Designing a minibinder against a THUMP domain-containing protein

The binder covered a surface where a helix lies beside an exposed strand edge in a THUMP domain-containing protein from Candidatus Methanomassiliicoccus intestinalis. The structures and binding effects described here were all computed, and none was measured in a laboratory.

The target sequence was: MLDYNLLVSFRPGKEKEAEDEIVKRSMDAGETIEDWNVSMDPNLYLVRISGDPKKAVQKIARLAMHFPDVFAYTLQWIPVDEWIPSDIDAVNSAVERYAEQAEDDTSIDIKMLHTCSSDSGRVSEMFESMSREGGNVKIVVRAMGDTASISMLKNDEMMDINEIRERTGMRAV

The starting binder, of 72 residues, was: MTKKEKLDVFKRLFRRAVDALERGEDLIIGPLDDDGNALPNAPGVVVVDAEEREISINFPLDGADHFARALQ

Co-folded model of the target and the binder:
């Protein structure tokens, strides 16, 4: 079973720049990275931090609101509540469990990638637009191969730099 | 709609997305602009990009009735 508690997506081809950015911004949030692994499909770092990833991402999101330019290479920062199998029955069952605790202002946000080719910028921008129309809580699923993460997150417990730049009139290029 | 009914709509959409991906077919359910972005105030979107082998879903629970009608 995976024990990473944080996902950080990044611009394709910017693995090393994103690693440096993740380390620096995690330190700004008061966190030490205990372990990490990279996936080039879907351009994602799997991270284990010692503290509460939801509180850490709240600090990251506040930093991005004030200083969006320090997030040049990372795109989304997503805490993980649970790892599940990525098959449709497992995902449906897990979504039902989290949705039982959810109010009607909740949205379900799924991204599944099964190839090494990805334009995560386009997908991130699409989710950014849709999530601005949704409620205060998201059930977020990210599937990669045969494993998926699921988490139930308040708006400030997930960071999306493209969403933040859009709200402030700045767009990541 | 009850929460169970809303989740049943979600499961049908998700099944359609998985089936489309397995057939190598594109699928778009929901209003998107020409660049593939969701329109403001849209009830949600399902996108299958067969070339990239990617499924993306944003399903607001309070938009389930829109998707139920679209599935008819």
């Amino acid at each position: 079973m995976l024990d990473y508690n944080l996902l950080v997506s990044f611009r394709p081809g910017k693995e090393k720049e994103a690693e440096d950015e993740i380390v620096k911004r995690s330190m700004d949030a008061g966190e030490t990275i205990e372990d990490w692994n990279v996936s080039m499909d879907p351009n994602l770092y799997l991270v284990r931090i010692s503290g509460d990833p939801k509180k850490a991402v709240q600090k990251i999101a506040r930093l991005a609101m004030h200083f969006p330019d320090v997030f040049a290479y990372t795109l989304q920062w997503i805490p993980v509540d649970e790892w599940i199998p990525s098959d449709i029955d497992a995902v449906n069952s897990a979504v039902e469990r989290y949705a039982e605790q959810a109010e009607d202002d909740t949205s379900i946000d799924i991204k599944m990638l099964h190839t090494c080719s990805s334009d995560s910028g386009r997908v991130s921008e699409m989710f950014e637009s849709m999530s601005r129309e949704g409620g205060n809580v998201k059930i977020v699923v990210r599937a990669m191969g045969d494993t998926a993460s699921i988490s139930m997150l308040k708006n400030d417990e997930m960071m999306d730099i493209n969403e933040i730049r859009e709200r402030t009139g700045m767009r990541a290029v | 709609m009850t929460k169970k009914e809303k989740l049943d709509v979600f499961k049908r959409l998700f099944r359609r997305a998985v089936d489309a991906l397995e057939r190598g077919e594109d699928l778009i359910i929901g209003p998107l602009d020409d660049d593939g972005n969701a329109l403001p105030n849209a009830p949600g979107v399902v996108v299958v990009d067969a070339e990239e082998r990617e499924i993306s879903i944003n399903f607001p629970l309070d938009g389930a009735d829109h998707f139920a009608r679209a599935l008819q």

The binder's first helix lay against the target helix running from Ile88 to Gln101. Its third strand paired with the target strand from Thr106 to Met112 through backbone hydrogen bonds. Below, every mutation is in the binder, and residues numbered above 72 belong to the target.

The first round made E54G/S56D in the third strand, where Glu54 rested on target Leu113 and Ser56 grazed Ile110 and Met126. The pair was predicted to be harmless but no improvement, and was not kept. Gly54 gave up most of its contact, while Asp56 met Phe127 and formed a salt bridge with Arg132. Repulsion from nearby target Asp109 may have offset that gain.

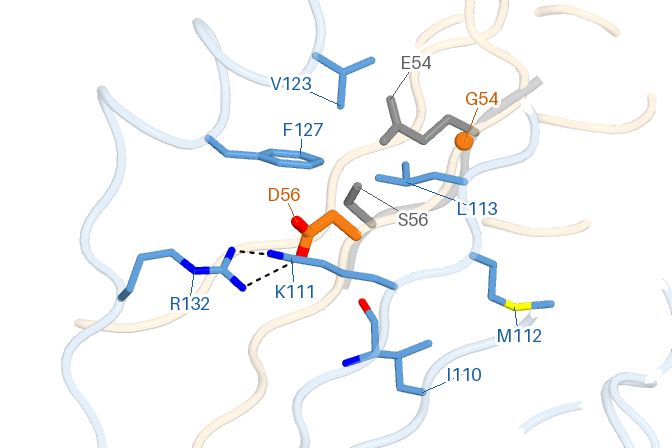
E54G/S56D near target Asp-free strand residues Ile110 to Leu113, Phe127 and Arg132, with old side chains gray, new ones orange and target residues blue. The close-ups each come from a single predicted structure, whose polar contacts are dashed; the text follows the consensus of the predictions, so the two can differ.

Round two tried A38T/R53Q. Ala38, in a loop, had no lasting target contact, and Arg53, in the third strand, shared a backbone hydrogen bond with His114. The modelled interaction was essentially unchanged, so the starting design stayed. Thr38 remained out of contact, and Gln53 packed against His114 in place of the hydrogen bond, apparently an even trade.

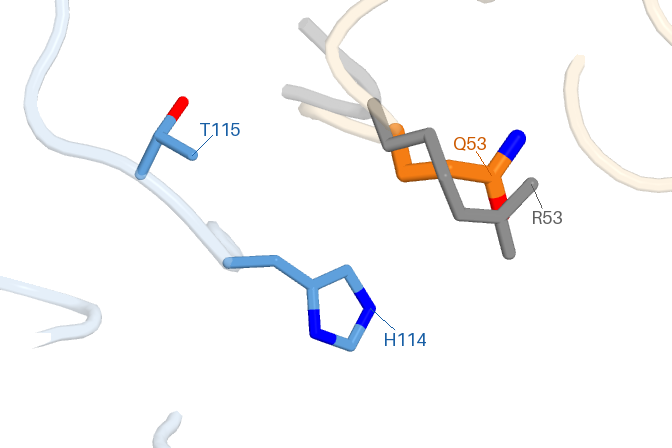
R53Q beside target His114 and Thr115.

In round three, F10N/D62S replaced a first-helix ring that lay on Val95, Ile108 and Ile110, and a loop aspartate that brushed Asp104. The modelled interaction got weaker, and the pair was dropped. Asn10 reached only Ile108, Ser62 lost touch, and binder Lys6 lost its salt bridge with Asp104. A small polar amide probably covered this hydrophobic patch poorly.

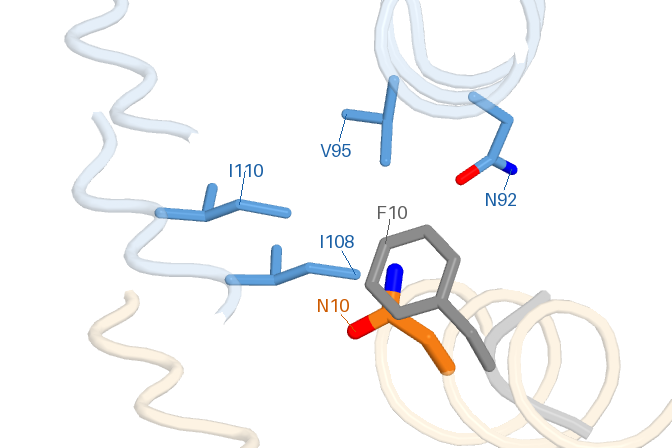
F10N with target Val95, Ile108 and Ile110.

Round four combined D49A/R53Y. Asp49, in the second strand, made no steady contact, while Arg53 had its backbone bond to His114. The mutations were predicted to be tolerated, without a gain worth keeping. Ala49 stayed clear of the target, and Tyr53 retained the bond and leaned on His114. A bond made by the backbone can survive a very different side chain.

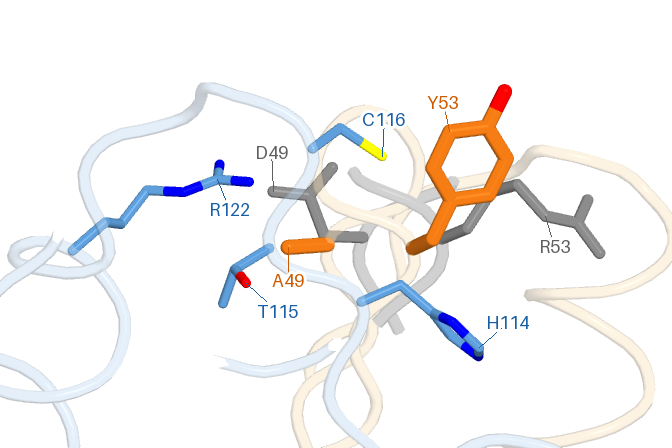
D49A/R53Y near target His114, Thr115 and Arg122.

L21I/P40A followed in round five. Leu21, in the first helix, only skimmed His114, and Pro40 sat in a loop without stable contact. Predicted binding hardly moved, and neither mutation was retained. Both new residues were off the target, which may explain the indifference, although binder Asp49 now touched Val123.

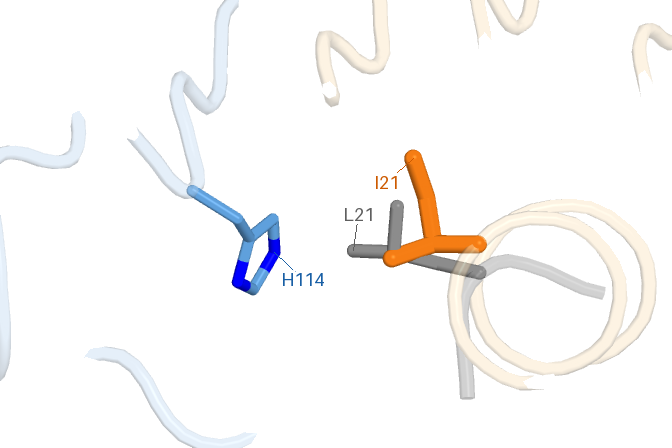
L21I near target His114.

Round six tested L7I/F59W. Leu7, in the first helix, lay on Glu96 and Ala99, and Phe59, in the third strand, both packed against Ile108 and bonded to its backbone. The pair was predicted to be very damaging and was discarded. Ile7 kept the same partners, but the binder shifted, Trp59 bonded to Ile110 instead, and binder Phe14 came off Ile110. The larger ring may not have fitted the original strand pairing.

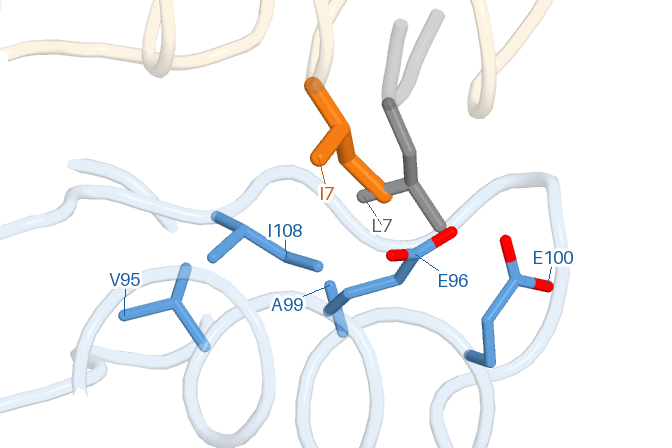
L7I with target Val95, Glu96 and Ala99.

Round seven made V45I/F59V, changing a second-strand valine without steady contact and the same ring on Ile108. The modelled interaction got much weaker, and the starting design remained. Ile45 reached Met130, while Val59 kept the backbone bond but lost the packing, and the binder moved. Taken with the previous round, this suggested that position 59 needed a side chain of about phenylalanine's size, though neither mutation there was tested alone.

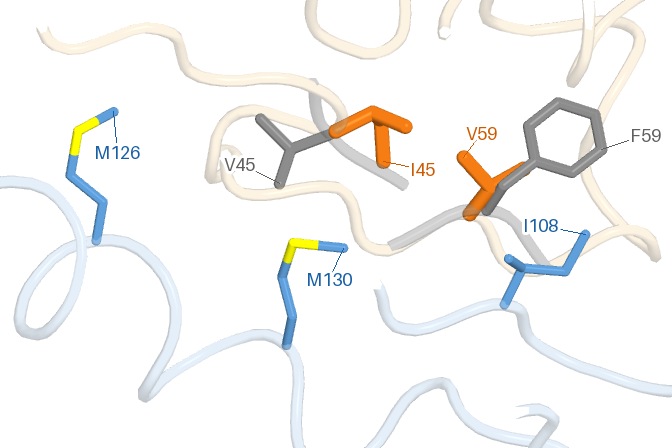
V45I/F59V with target Ile108, Met126 and Met130.

In round eight came R15M/I57A. Arg15, in the first helix, rested on Ile88, and Ile57, in the third strand, held Ile110 by both packing and a backbone bond. These mutations were predicted to weaken binding greatly and were rejected. Met15 still covered Ile88, but Ala57 kept only the bond. Trimming the side chain to a methyl group probably left a gap over Ile110.

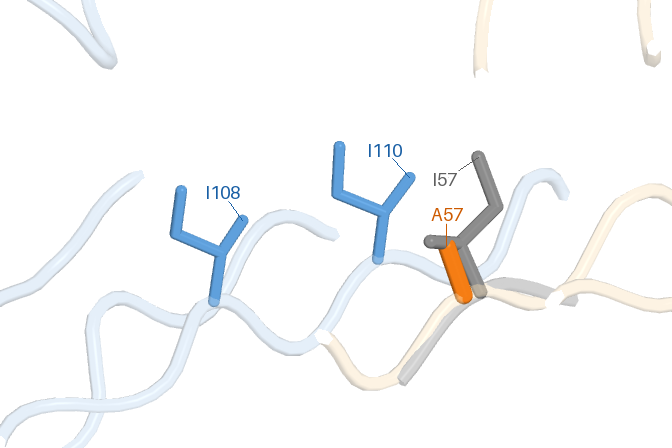
I57A beside target Ile108 and Ile110.

Round nine altered the first helix with K11S/F14Y. Lys11 lay on Asn92 and Glu96, forming a salt bridge with the latter, and Phe14 sat among Ile88, Val91, Ile110 and Met112. The combination was predicted to be very harmful and was set aside. In a shifted pose, Ser11 hydrogen-bonded to Asn92 and Tyr14 kept the old ring's partners. The cost could have come from the lost salt bridge, a hydroxyl in hydrophobic surroundings, or both.

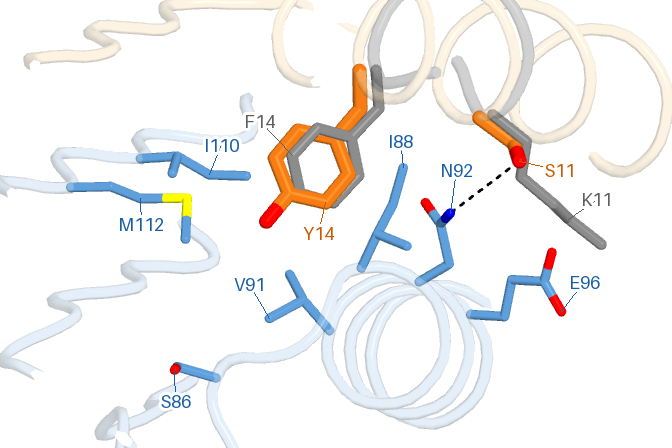
K11S/F14Y with target Ile88, Val91, Asn92, Glu96, Ile110 and Met112.

K3I/I57N made up round ten. Lys3, early in the first helix, hydrogen-bonded to the backbone of Ala99 and Ala102, and Ile57 lay on Ile110. Predicted binding was far weaker, and the pair was abandoned. The binder could not be placed with confidence, so its new contacts were unknown. On chemical grounds, isoleucine could not supply lysine's hydrogen bonds, and asparagine was a poor partner for Ile110.

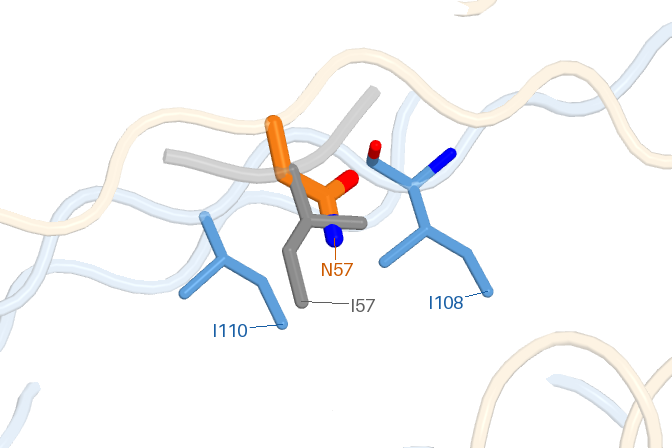
I57N near target Ile108 and Ile110.

Round eleven introduced R53T/N58D in the third strand, where Arg53 bonded to His114 and Asn58 touched Met130. The pair was predicted to be tolerated, and the starting design was still the best so far. Thr53 kept the backbone bond and added packing and a hydrogen bond with Thr115, while Asp58 met Phe127 instead. Position 53 seemed to accept varied side chains without rewarding their extra contacts.

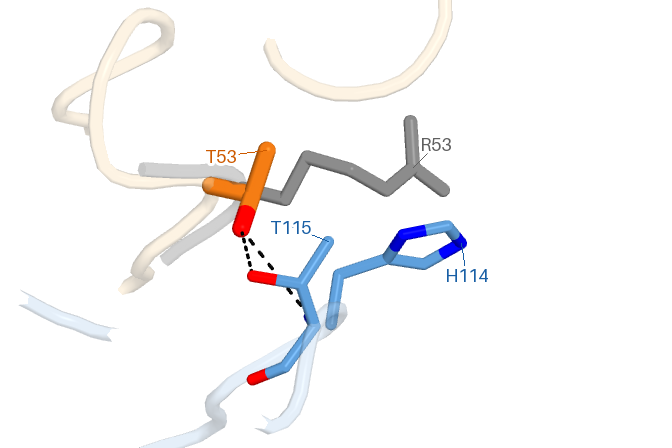
R53T with target His114 and Thr115.

Round twelve, F14R/E54R, replaced the ring among Ile88, Val91, Ile110 and Met112 and the glutamate on Leu113. The modelled interaction got far weaker, so neither was kept. Arg14 reached only Ile88 and Val91, and binder Ile57 lost its packing on Ile110. Arg54 stayed on Leu113 and hydrogen-bonded to Ser124, making the charge placed in the hydrophobic cluster the likelier cause.

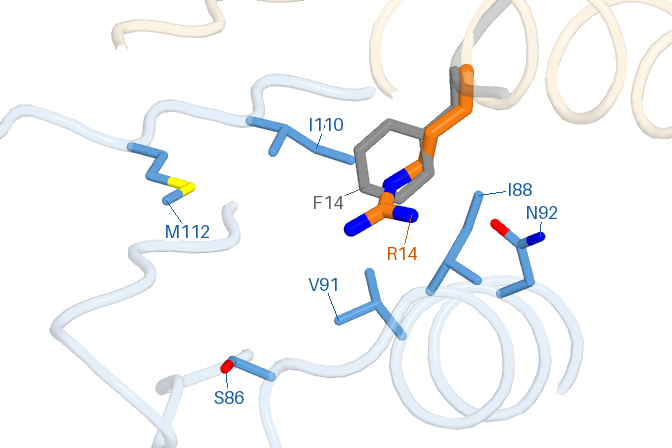
F14R with target Ile88, Val91, Ile110 and Met112.

Round thirteen made E52A/H66N, in the loop before the third strand and in the second helix. Neither old residue had a steady target contact. The pair was predicted to strengthen binding and became the best design so far. Ala52 lightly touched Thr115, Gly121 and Ser124, and Asn66 stayed out of contact. Elsewhere, binder Val47 settled on Phe127 and Asp49 hydrogen-bonded to Ser124. Removing the glutamate may have let the second strand approach, but the two mutations were not separated.

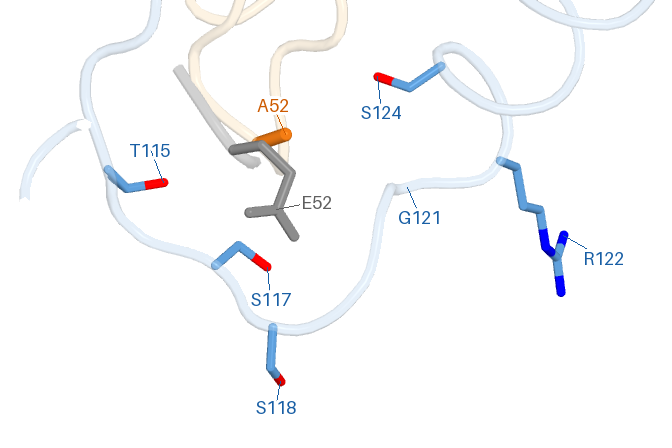
E52A near target Thr115, Gly121 and Ser124.

On that design, round fourteen tried V48D/L61W. Val48, in the second strand, grazed Val123, and Leu61, just past the third strand, packed on Thr106 and bonded to its backbone. The result was predicted to be very damaging and was not adopted. Trp61 kept Thr106 and added Ala99, but Asp48 lost contact and the binder shifted, losing the Lys6 salt bridge and the recent Val47 and Asp49 contacts. Either the bulk or the new charge could have displaced it.

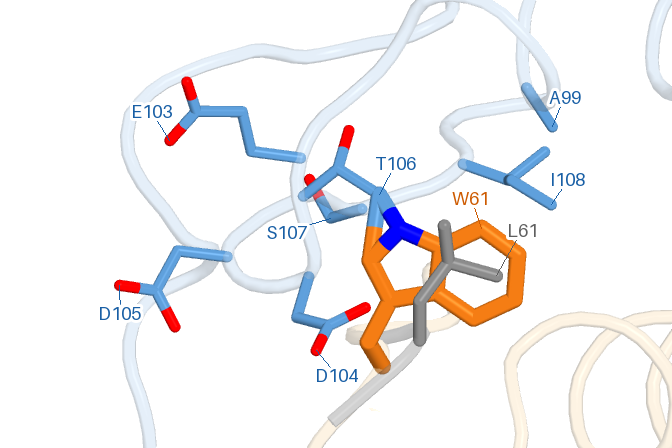
L61W with target Ala99 and Thr106.

Round fifteen paired V48E/I55V, again changing the valine near Val123, along with a third-strand isoleucine bonded to the backbone of Met112. The modelled interaction got weaker, and the pair was dropped. Val55 kept the bond and packed on Met112, but Glu48 made no contact, and the shifted binder again lost the Val47 and Asp49 contacts. This echo of the previous round cast suspicion on an acid at position 48.

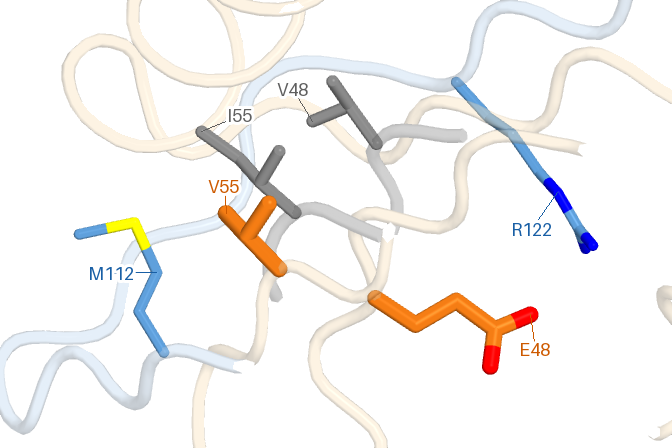
V48E/I55V near target Met112 and Arg122.

In round sixteen, S56L/I57M changed strand neighbours, Ser56 on Phe127 and Ile57 on Ile110. The pair was predicted to be harmless, with no advantage, and was not carried forward. Leu56 spread over Met126, Phe127 and Met130, and Met57 moved its packing and backbone bond to Met112 as the pose shifted. Unlike alanine or asparagine, methionine offered a sizeable hydrophobic side chain, although Leu56 may also have compensated.

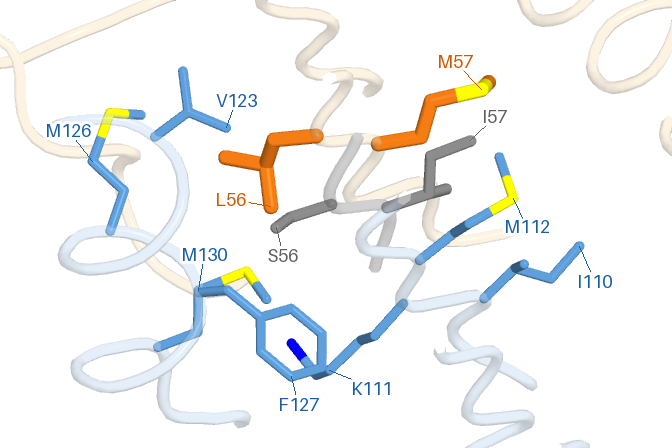
S56L/I57M with target Ile110, Met112, Met126, Phe127 and Met130.

Round seventeen made two loop mutations, G30L/D62A. Gly30 had no steady contact, while Asp62 now lay against Asp104, sharing a backbone bond but bringing like charges together. The pair was predicted to be advantageous and became the best design so far. Leu30 brushed Met130, Ala62 only skimmed Asp104, and binder Lys3 gained a hydrogen bond to the backbone of Glu100. Relief of repulsion was a plausible reason, though unproven. Serine had also removed this charge in round three, where F10N could have masked any benefit.

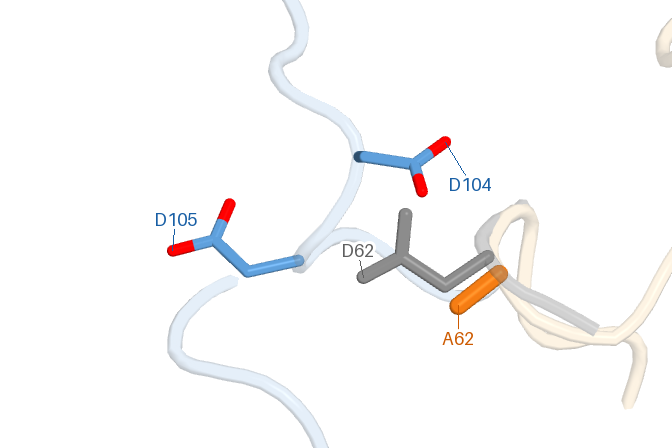
D62A beside target Asp104 and Asp105.

Round eighteen tested D26E/E54G. Asp26, in a loop, had no stable contact, and Glu54 by now packed on Lys111 and Leu113 and formed a salt bridge with Lys111. The pair was predicted to be harmful and was rejected. Glu26 grazed Val123, Gly54 kept only faint contacts, and binder Asp49 and Arg53 came off Val123 and Thr115. E54G had been tolerated in round one, perhaps because there was then no salt bridge to lose, though its partner mutation also differed.

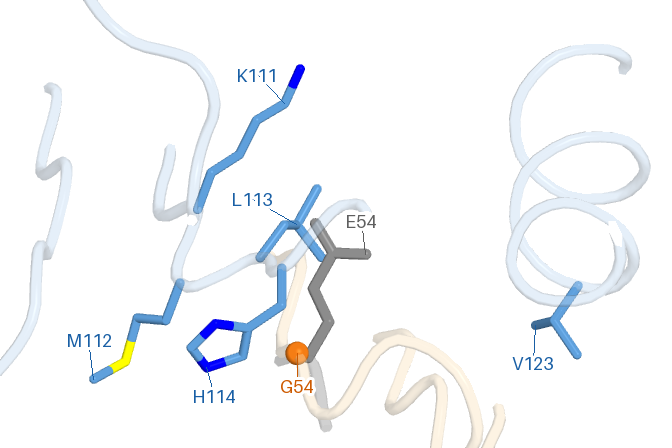
E54G with target Lys111, Met112, Leu113 and His114.

The best design overall came from round seventeen and carried G30L/E52A/D62A/H66N. It was predicted to bind far more strongly than the start, with a confidently modelled interface.

Its sequence was: MTKKEKLDVFKRLFRRAVDALERGEDLIILPLDDDGNALPNAPGVVVVDAEAREISINFPLAGADNFARALQ

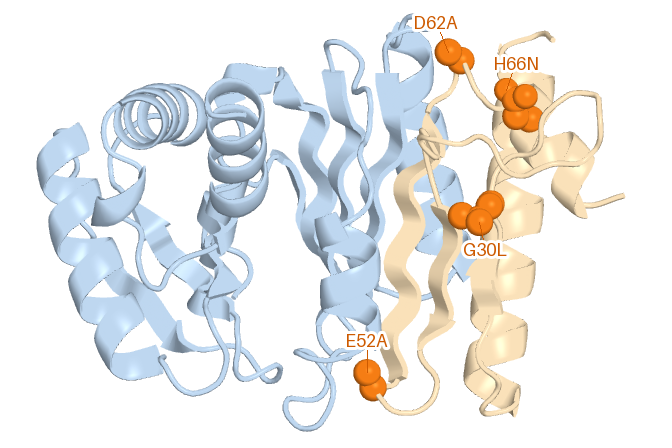
The final complex, with the target pale blue, the binder pale orange and side chains that differ from the start as orange spheres.

For this target, the predictions favored hydrophobic cover over Ile88, Val91, Val95, Ile108, Ile110 and Met112. That meant phenylalanine at binder positions 10, 14 and 59 and a sizeable hydrophobic residue at 57, alongside backbone pairing from positions 55, 57, 59 and 61. Around this core, the favored design kept Lys3 bonded to the target backbone, and Lys6, Lys11 and Glu54 opposite Asp104, Glu96 and Lys111. Position 53 was permissive, and the predicted gains came with peripheral mutations that included replacing the acids at 52 and 62 with alanine. Since every mutation was tested in a pair, the cautions remained inferences. The predictions argued against polar or charged residues in the core, shrinking 57, resizing 59, and placing an acid at 48 or beside target Asp104.